Designing an antibody Fv against a winged helix regulator

The target is a winged helix family transcriptional regulator from Actinomycetes, possibly just one domain of it. Its site spans helices, strands and loops, with basic side chains lying beside aromatic and other nonpolar ones. All structures and binding outcomes here are computed predictions, with nothing measured in an experiment.

Target sequence: MIKVQEISIDPSTRRAWRAGEEITLSRKEFDLVHALITRAGDIVTRDELMREVWHTSFWTSSKTIDVHLGWVRRKLGDDSRRPHLITTIRGKGLRFEKSSPAA

Starting design: VH: QVQLQHSGGGLEQPGGSLRISCAASGFNIKYFDMSWVRQAPGKGLQWVSTIDYYGGTTHYADSVRGRFTVSRDTSKNMVYLQMNSLRVEDTALYYCVKSFPGPLFWGQGTLVTVSS VL: DIQMTQSPATLSVSPGETVTLSCRASQSIKDFLAWYRHKAGQAPMILVSGASERESGAPARFSGSGYGTEFTLTITSLQSEDFAVYYCLQDRSVPLTFGQGTKVEVK

Co-folded model of the target and the binder:
């Protein structure tokens, strides 16, 4: 069980929870959250995400990451305008935050 | 570029032992389950063993439990399968596989032949 | 363990035809289903993951669909390299389980 803030995942059963309530993620959504939460506090680059989740080293657009990120944010309750879970680091990648920013 | 380089295959007698290994490059095995899958001549694909990346828990098919041991060395990015008490039915092409998360990525395999 | 059942076992067809292969899981695997093309002596080639997402190296003639327990792979306009064995795989949980394969052969 990996837990960061109110999000928990169990890699062995492919299950996820938000504040103790189980949530359903698609395969790609789960893989995206997993790549980020296992490296919480670190920037995961868009290249790493394309290689690990979409299994490609050659890509012309990472729009698929942004589409799935939008779906993930809704399911996790993360506000896309003021996120507390997953931060977009422009020009670098994404970061799952270890703690919520101060109010 | 993801690559899985096999070594250690060959011929062994029934009751013998053999260790096969897999060197990973292009990714860090500490973030992925690593699996062994085999194909005996004329047969389909058969899962053999998995070492989970989280906690390092090992899993085995019933046909190999107690005889085979999967392990890894994350400092060398290596995966191993120790095969003891070999049987003729263990003859197969053995694939090292990067598995969860993401889709399976397969090495080219190494042949293990068990015959007297 | 989650059993994966493929049908048909064998499919005899001519180049240029369109075929549909089926895969059924014994319990829900959501979309944790992948399709592989396997030629003897080579590593399996991934075609589709997440039930419906075509992988970057897979030709556009391959498409997958399904969710839960019922899945299909469609191959439009079969090419010579498509005469091979096709496997479905679930990775919802360990042990990883494969269907028994569908052999697509020249008529």
């Amino acid at each position: 069980m990996i837990k960061v803030q109110e999000i928990s995942i169990d890699p062995s059963t492919r299950r996820a929870w938000r504040a103790g309530e189980e949530i359903t993620l698609s395969r790609k959504e789960f893989d995206l959250v997993h790549a980020l939460i296992t490296r919480a506090g670190d920037i995961v680059t868009r290249d790493e995400l394309m290689r690990e989740v979409w299994h490609t080293s050659f890509w012309t657009s990472s729009k698929t990451i942004d589409v799935h990120l939008g779906w993930v944010r809704r399911k996790l309750g993360d506000d896309s305008r003021r996120p507390h879970l997953i931060t977009t680091i422009r020009g670098k990648g994404l970061r799952f935050e270890k703690s919520s920013p101060a109010a | 570029q993801v690559q899985l380089q096999h070594s250690g295959g060959g011929l062994e007698q029934p009751g013998g032992s053999l260790r096969i290994s897999c060197a990973a490059s292009g990714f860090n095995i500490k973030y992925f389950d690593m699996s062994w899958v085999r194909q005996a001549p004329g047969k389909g694909l058969q899962w053999v063993s998995t070492i989970d990346y989280y906690g390092g828990t090992t899993h085995y098919a019933d046909s190999v439990r107690g005889r085979f041991t999967v392990s890894r060395d994350t400092s060398k990015n290596m995966v191993y399968l120790q095969m003891n008490s070999l049987r003729v039915e263990d003859t197969a092409l053995y694939y090292c596989v990067k598995s969860f998360p993401g889709p399976l990525f397969w090495g080219q395999g190494t042949l293990v032949t068990v015959s007297s | 363990d989650i059993q994966m059942t493929q049908s048909p076992a064998t499919l005899s067809v001519s180049p240029g035809e369109t075929v549909t292969l089926s895969c059924r899981a014994s319990q829900s695997i959501k979309d944790f289903l992948a399709w592989y093309r396997h030629k003897a002596g080579q590593a399996p080639m991934i075609l589709v993951s997440g039930a419906s997402e075509r992988e970057s190296g897979a030709p556009a003639r391959f498409s997958g669909s399904g969710y839960g327990t019922e899945f299909t792979l469609t191959i439009t306009s079969l090419q010579s390299e498509d005469f091979a064995v096709y496997y479905c795989l679930q990775d919802r949980s360990v042990p990883l389980t494969f269907g028994q394969g569908t052999k697509v052969e020249v008529k």

Residues are numbered sequentially along each chain, and the binder's carry the label VH or VL. Each mutant is made from the reference, the best design so far, and compared with it.

What happens when VL E53L makes a CDR-L2 glutamate nonpolar? Predicted binding is reduced. The glutamate lies against target K28 and hydrogen bonds to target W54. Leucine can neither make that bond nor complement the lysine's charge, which may be why the mutant has no reliable placement on the target.

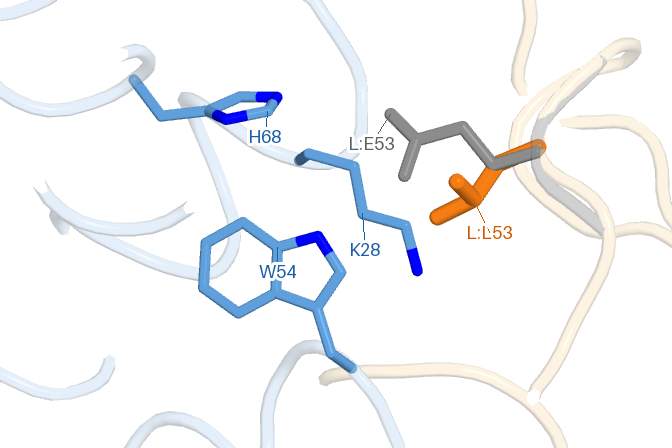
VL E53L is overlaid on the reference pose near target K28 and W54, with the old side chain gray, the new one orange and target residues blue. These views use one predicted model apiece and draw its polar contacts as dashes; the discussion ignores those that don't recur across predictions.

How does VH Y31F/L104G fare with VL F32Y? It lowers predicted binding. In the reference, VH Y31 rests on target R39, VL F32 meets target R14 and R27, and VH L104 has no consistent contact. The mutant's pose is uncertain, so the contacts cannot tell us which edit matters.

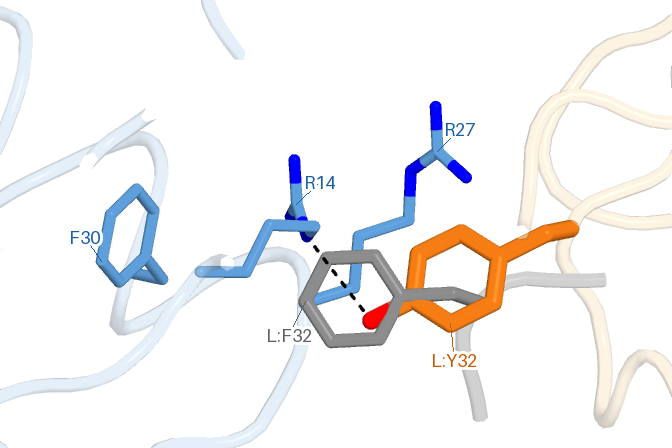
VL F32Y is shown beside target R14, R27 and F30.

What about VL F32K/D91L? Predicted binding drops. VL F32 packs against target R14 and R27, while VL D91 bonds to the first through its backbone and forms a salt bridge with the second. No clear pose emerges, plausibly because adding a positive charge and removing a negative one suits neither arginine.

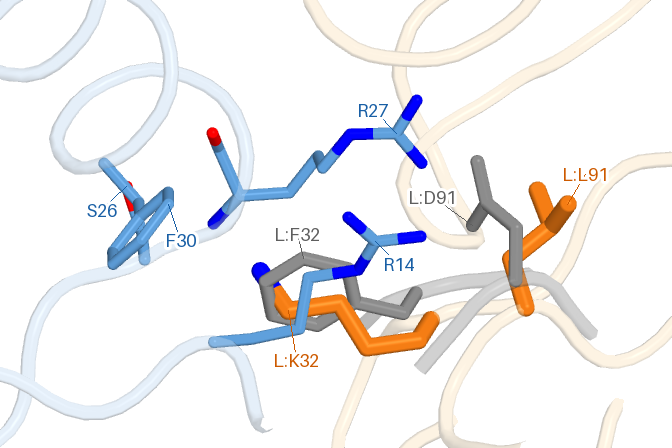
VL F32K/D91L is overlaid on the reference pose near target R14 and R27.

Where does VH P101T with VL K30G/E53D lead? To reduced predicted binding, with no dependable pose. VH P101 sits on target H34, VL K30 only grazes the target, and VL E53 reaches target K28 and W54. Aspartate keeps the charge but may fall short, although the other edits could equally be responsible.

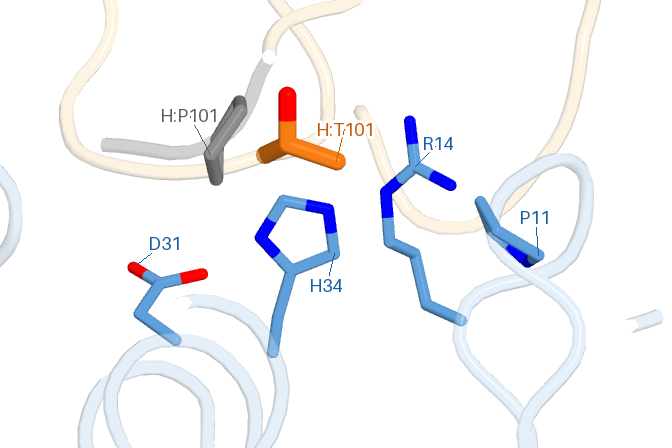
VH P101T appears with target P11, R14, D31 and H34.

What follows from VH Y31D/K98S? Predicted binding is weaker. The edits remove the ring lying on target R39 and a lysine that brushes target H55. Aspartate could in principle pair with arginine, but the mutant's placement is too uncertain to show such a pair.

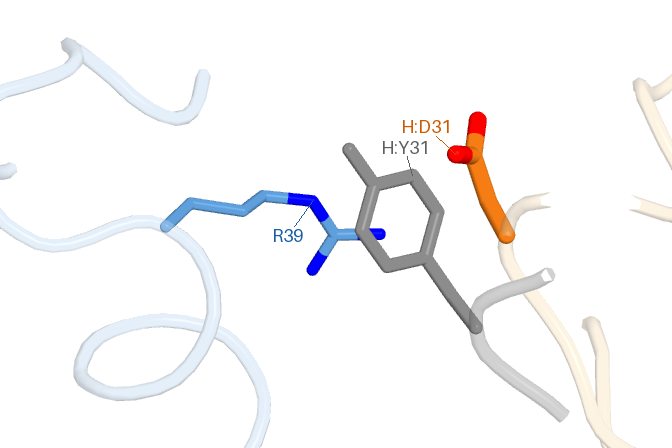
VH Y31D is overlaid on the reference pose beside target R39.

And VH Y54N together with VL F32W? Predicted binding improves, and this mutant becomes the reference. VH N54 gives up the tyrosine's contacts with target M1 and I2. VL W32 keeps target R14 and R27 and adds F30, while VL S56 gains packing on target T56. A broad indole suits arginine and aromatic neighbours, making it a plausible contributor, but neither edit is tested alone.

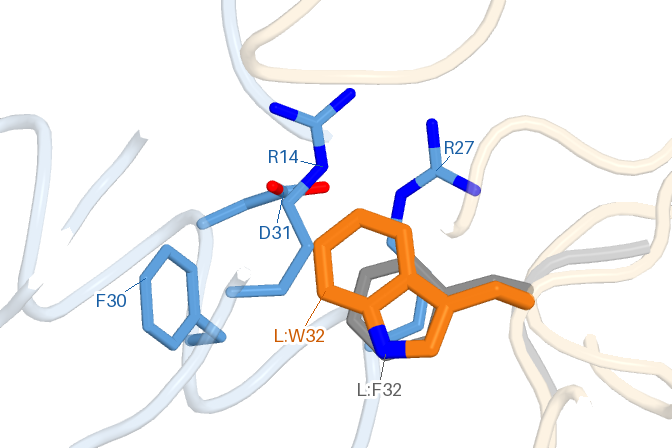
VL F32W is shown among target R14, R27, F30 and D31.

What does VH F32E/F100Y do? It greatly reduces predicted binding and leaves no clear pose. VH F32 lies against target E52, where a glutamate might be repelled. VH F100 nestles among target P11, R14, F30 and H34, where an added hydroxyl might not fit.

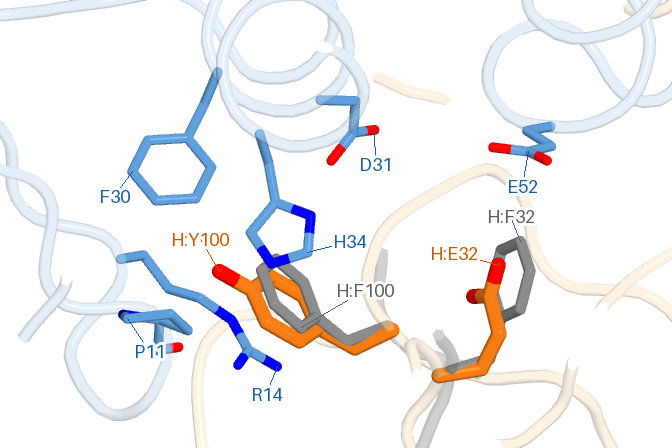
VH F32E/F100Y is overlaid on the reference pose near target P11, R14, F30, H34 and E52.

How about VH Y53R/G102E with VL D31K? Predicted binding falls sharply, and the pose is unresolved. In the reference, VH Y53 contacts target P11 and H34, the VH G102 backbone bonds to target R27 and D31, and VL D31 meets target S26 and R27. Crowding at the glycine, or repulsion between the new lysine and target R27, could contribute.

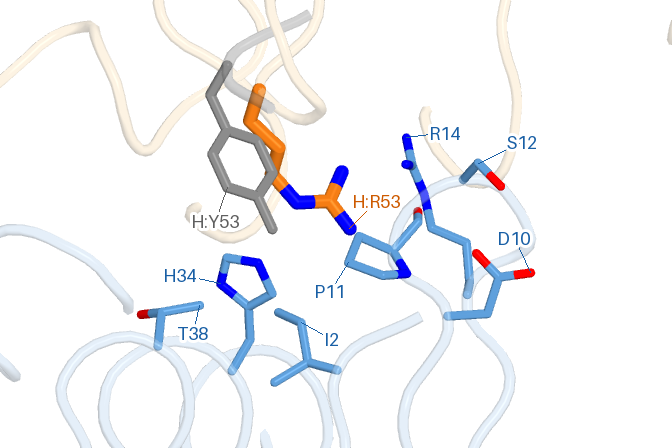
VH Y53R is overlaid on the reference pose near target P11, H34 and T38.

What comes of the single CDR-H1 edit VH D33Y? Predicted binding is greatly improved, and the edit is carried forward. The aspartate only skims target R14, whereas tyrosine packs against target P11, and aromatic rings generally pair well with proline. The binder also shifts: VH Y53 leaves target P11 and H34 for I2, VH P101 gains target A35, and VL S49 bonds to target H55. The benefit may come from both the new packing and this rearrangement.

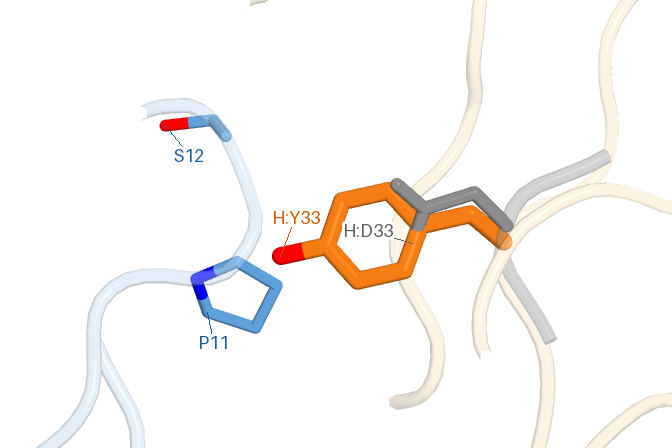
VH D33Y is shown by target P11 and S12, with the old binder overlaid on the new pose.

What if VH P103S puts a hydroxyl into CDR-H3? Predicted binding is much reduced. Serine hydrogen bonds to target H55 where proline packed against it, and VL S49 loses its bond to that histidine. The new bond apparently fails to make up for these losses, or for the proline's rigidity.

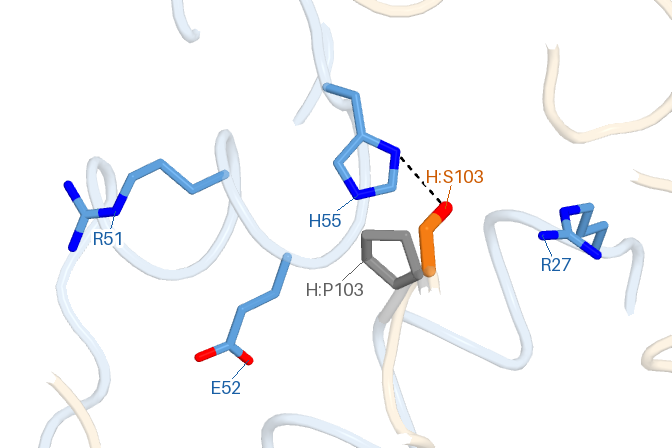
VH P103S appears with target R27, E52 and H55.

How does VH G102N/P103L compare? Predicted binding is far weaker than the reference's, with no reliable pose. The glycine lightly touches target E52 and H55, and the proline rests on the latter. Both residues have unusual backbone preferences, so replacing them may distort the loop.

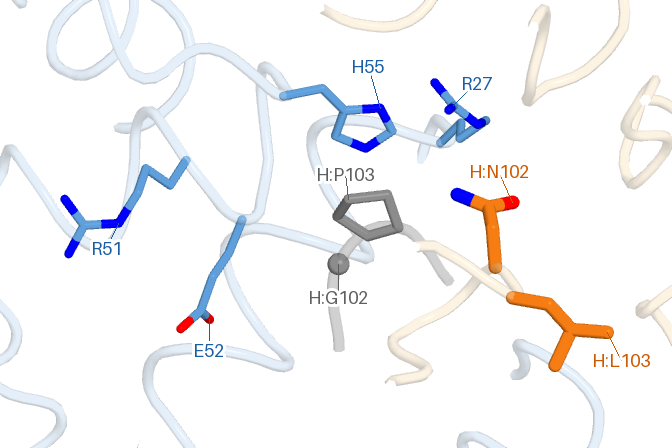
VH G102N/P103L is overlaid on the reference pose near target E52 and H55.

What is the effect of VH Y53K with VL S56Q/R92K? Predicted binding is improved, and all three edits enter the reference. VH K53 keeps target I2 and adds T38. Where VL S56 only grazed target H55, the longer glutamine packs against target T56 and hydrogen bonds to it and to the target S57 backbone. VL K92 largely gives up the arginine's packing on target R14. The added reach may outweigh that loss, though no edit is isolated.

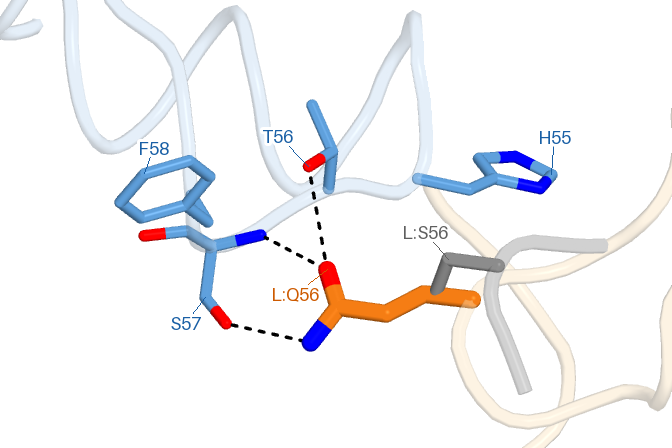
VL S56Q is shown along target H55, T56, S57 and F58.

What happens with VH K53P/P101A? Predicted binding drops steeply. VH P53 loses the lysine's contacts with target I2 and T38. VH A101 merely brushes target H34 and E52, where proline covered target H34, A35 and T38. Other contacts rearrange, and even a regained salt bridge from VL D91 to target R27 seems not to offset the lost helix packing.

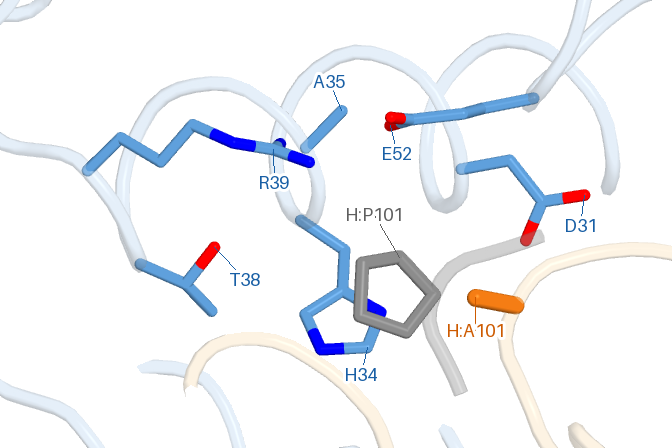
VH P101A appears beside target H34, A35 and T38.

And VH P101Q with VL W32Y/V94S? A large reduction in predicted binding follows, with an uncertain pose. The edits replace the proline on the target helix, the indole spanning target R14, R27, F30 and D31, and a valine that packs and pairs backbones with target S12. Any of these could matter.

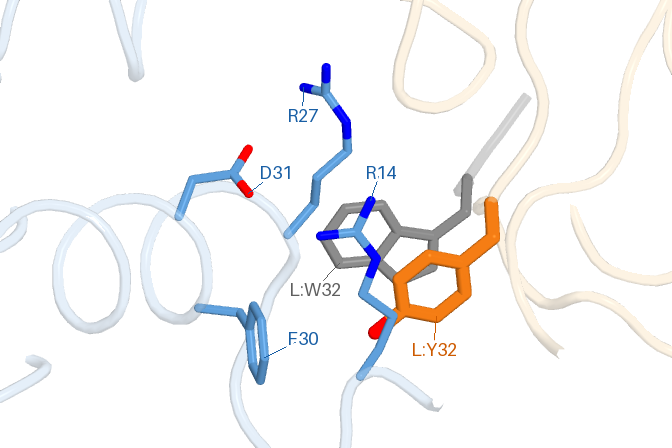
VL W32Y is overlaid on the reference pose among target R14, R27, F30 and D31.

Where does VH Y33Q with VL E55L/S93H take us? Predicted binding is strongly reduced. VH Q33 loses the packing on target P11, VL L55 still touches target H55 but loses the hydrogen bond, and VL H93 lacks even the serine's faint contacts. The pose shifts, making new CDR-H3 contacts but taking VH Y31 off target T38. Losing the tyrosine is a likely cause, given its earlier effect, though perhaps not the only one.

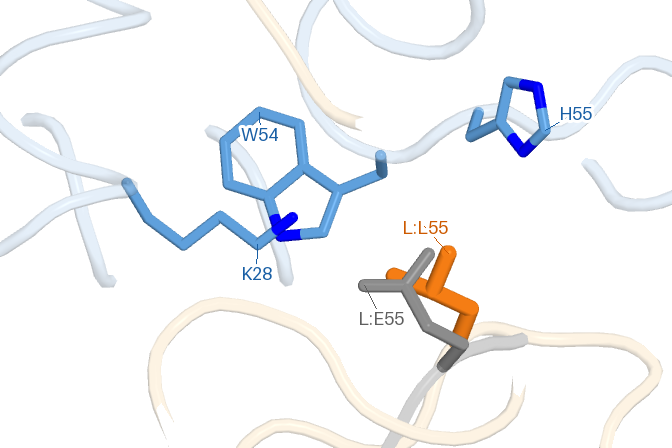
VL E55L is shown near target K28, W54 and H55, with the old binder overlaid on the new pose.

What does VH K53P do by itself? It reduces predicted binding. Proline only skims target T38, where lysine packed against both that residue and target I2, although VH Y33 gains target H34. The drop is smaller than with VH K53P/P101A, suggesting that the alanine does additional harm there.

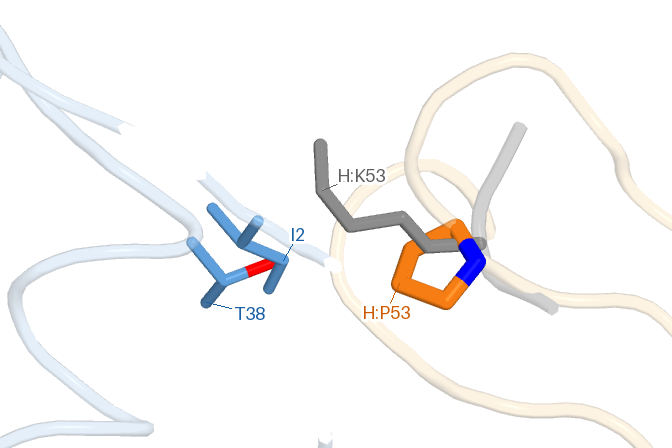
VH K53P appears with target I2 and T38.

How does the chemically conservative pair VL W32F/E53D fare? Predicted binding is greatly reduced, and no dependable pose remains. The tryptophan spans target R14, R27, F30 and D31, and the glutamate now forms salt bridges with target R27 and K28. Both replacements are smaller, so reach may matter here as well as chemical class.

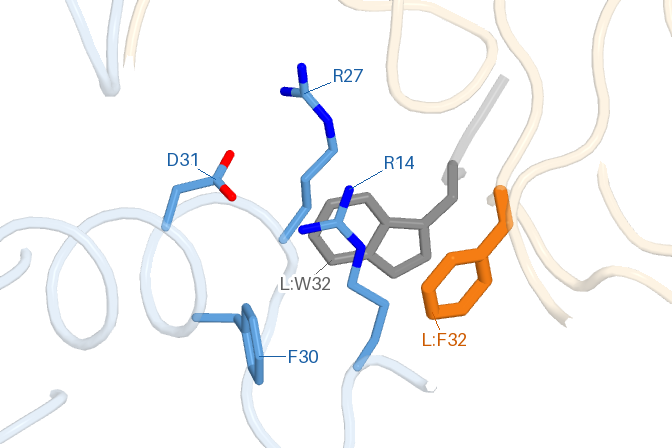
VL W32F is overlaid on the reference pose among target R14, R27, F30 and D31.

What about VH F32Q/G102Y? Predicted binding falls a long way, with the placement unresolved. VH F32 only brushes target R39 and E52, and VH G102 target E52 and H55, so lost contacts explain little. A tyrosine may simply not fit where the glycine sits.

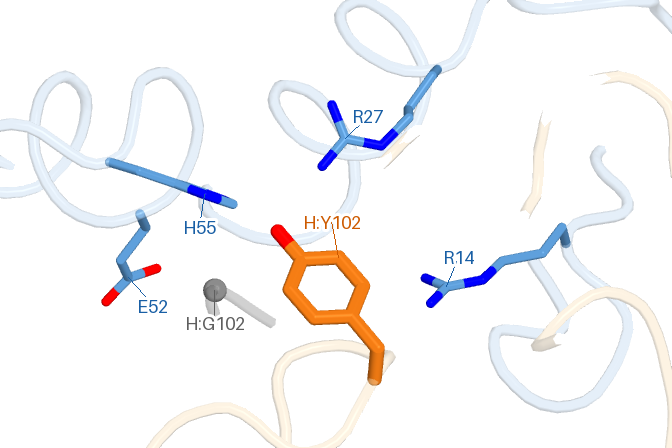
VH G102Y is overlaid on the reference pose near target R27, E52 and H55.

The best design overall carries VH D33Y/Y53K/Y54N and VL F32W/S56Q/R92K. Its predicted binding is greatly improved over the start, and its interface is modelled with confidence.

Final design: VH: QVQLQHSGGGLEQPGGSLRISCAASGFNIKYFYMSWVRQAPGKGLQWVSTIDKNGGTTHYADSVRGRFTVSRDTSKNMVYLQMNSLRVEDTALYYCVKSFPGPLFWGQGTLVTVSS VL: DIQMTQSPATLSVSPGETVTLSCRASQSIKDWLAWYRHKAGQAPMILVSGASEREQGAPARFSGSGYGTEFTLTITSLQSEDFAVYYCLQDKSVPLTFGQGTKVEVK

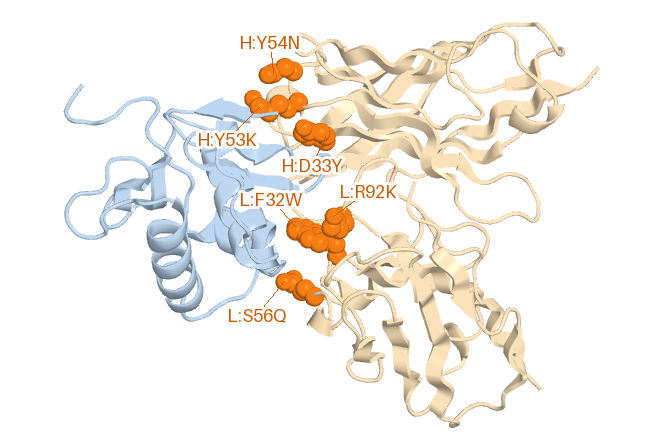
The final complex is shown with the target pale blue, the binder pale orange and side chains that differ from the start as orange spheres.

So what does this target want from a binder? The predictions most clearly favor tyrosine at VH 33 against target P11 and proline at VH 103 against target H55. They also prefer a long side chain such as lysine over proline at VH 53, reaching target I2 and T38. Single edits support each of these choices.

On the less direct evidence of combined edits, they favor tryptophan at VL 32 across target R14, R27 and F30, glutamine at VL 56 along target T56 and S57, and a CDR-H3 that keeps VH F100 and P101 against target H34, followed by a small VH G102. Glutamate appears to suit VL 53, facing target R27 and K28, and VL 55, beside target H55. The predictions argue against replacing the CDR-H3 prolines, enlarging the glycine between them, shrinking the side chains that reach the target's basic patch, or bringing positive charge up against it.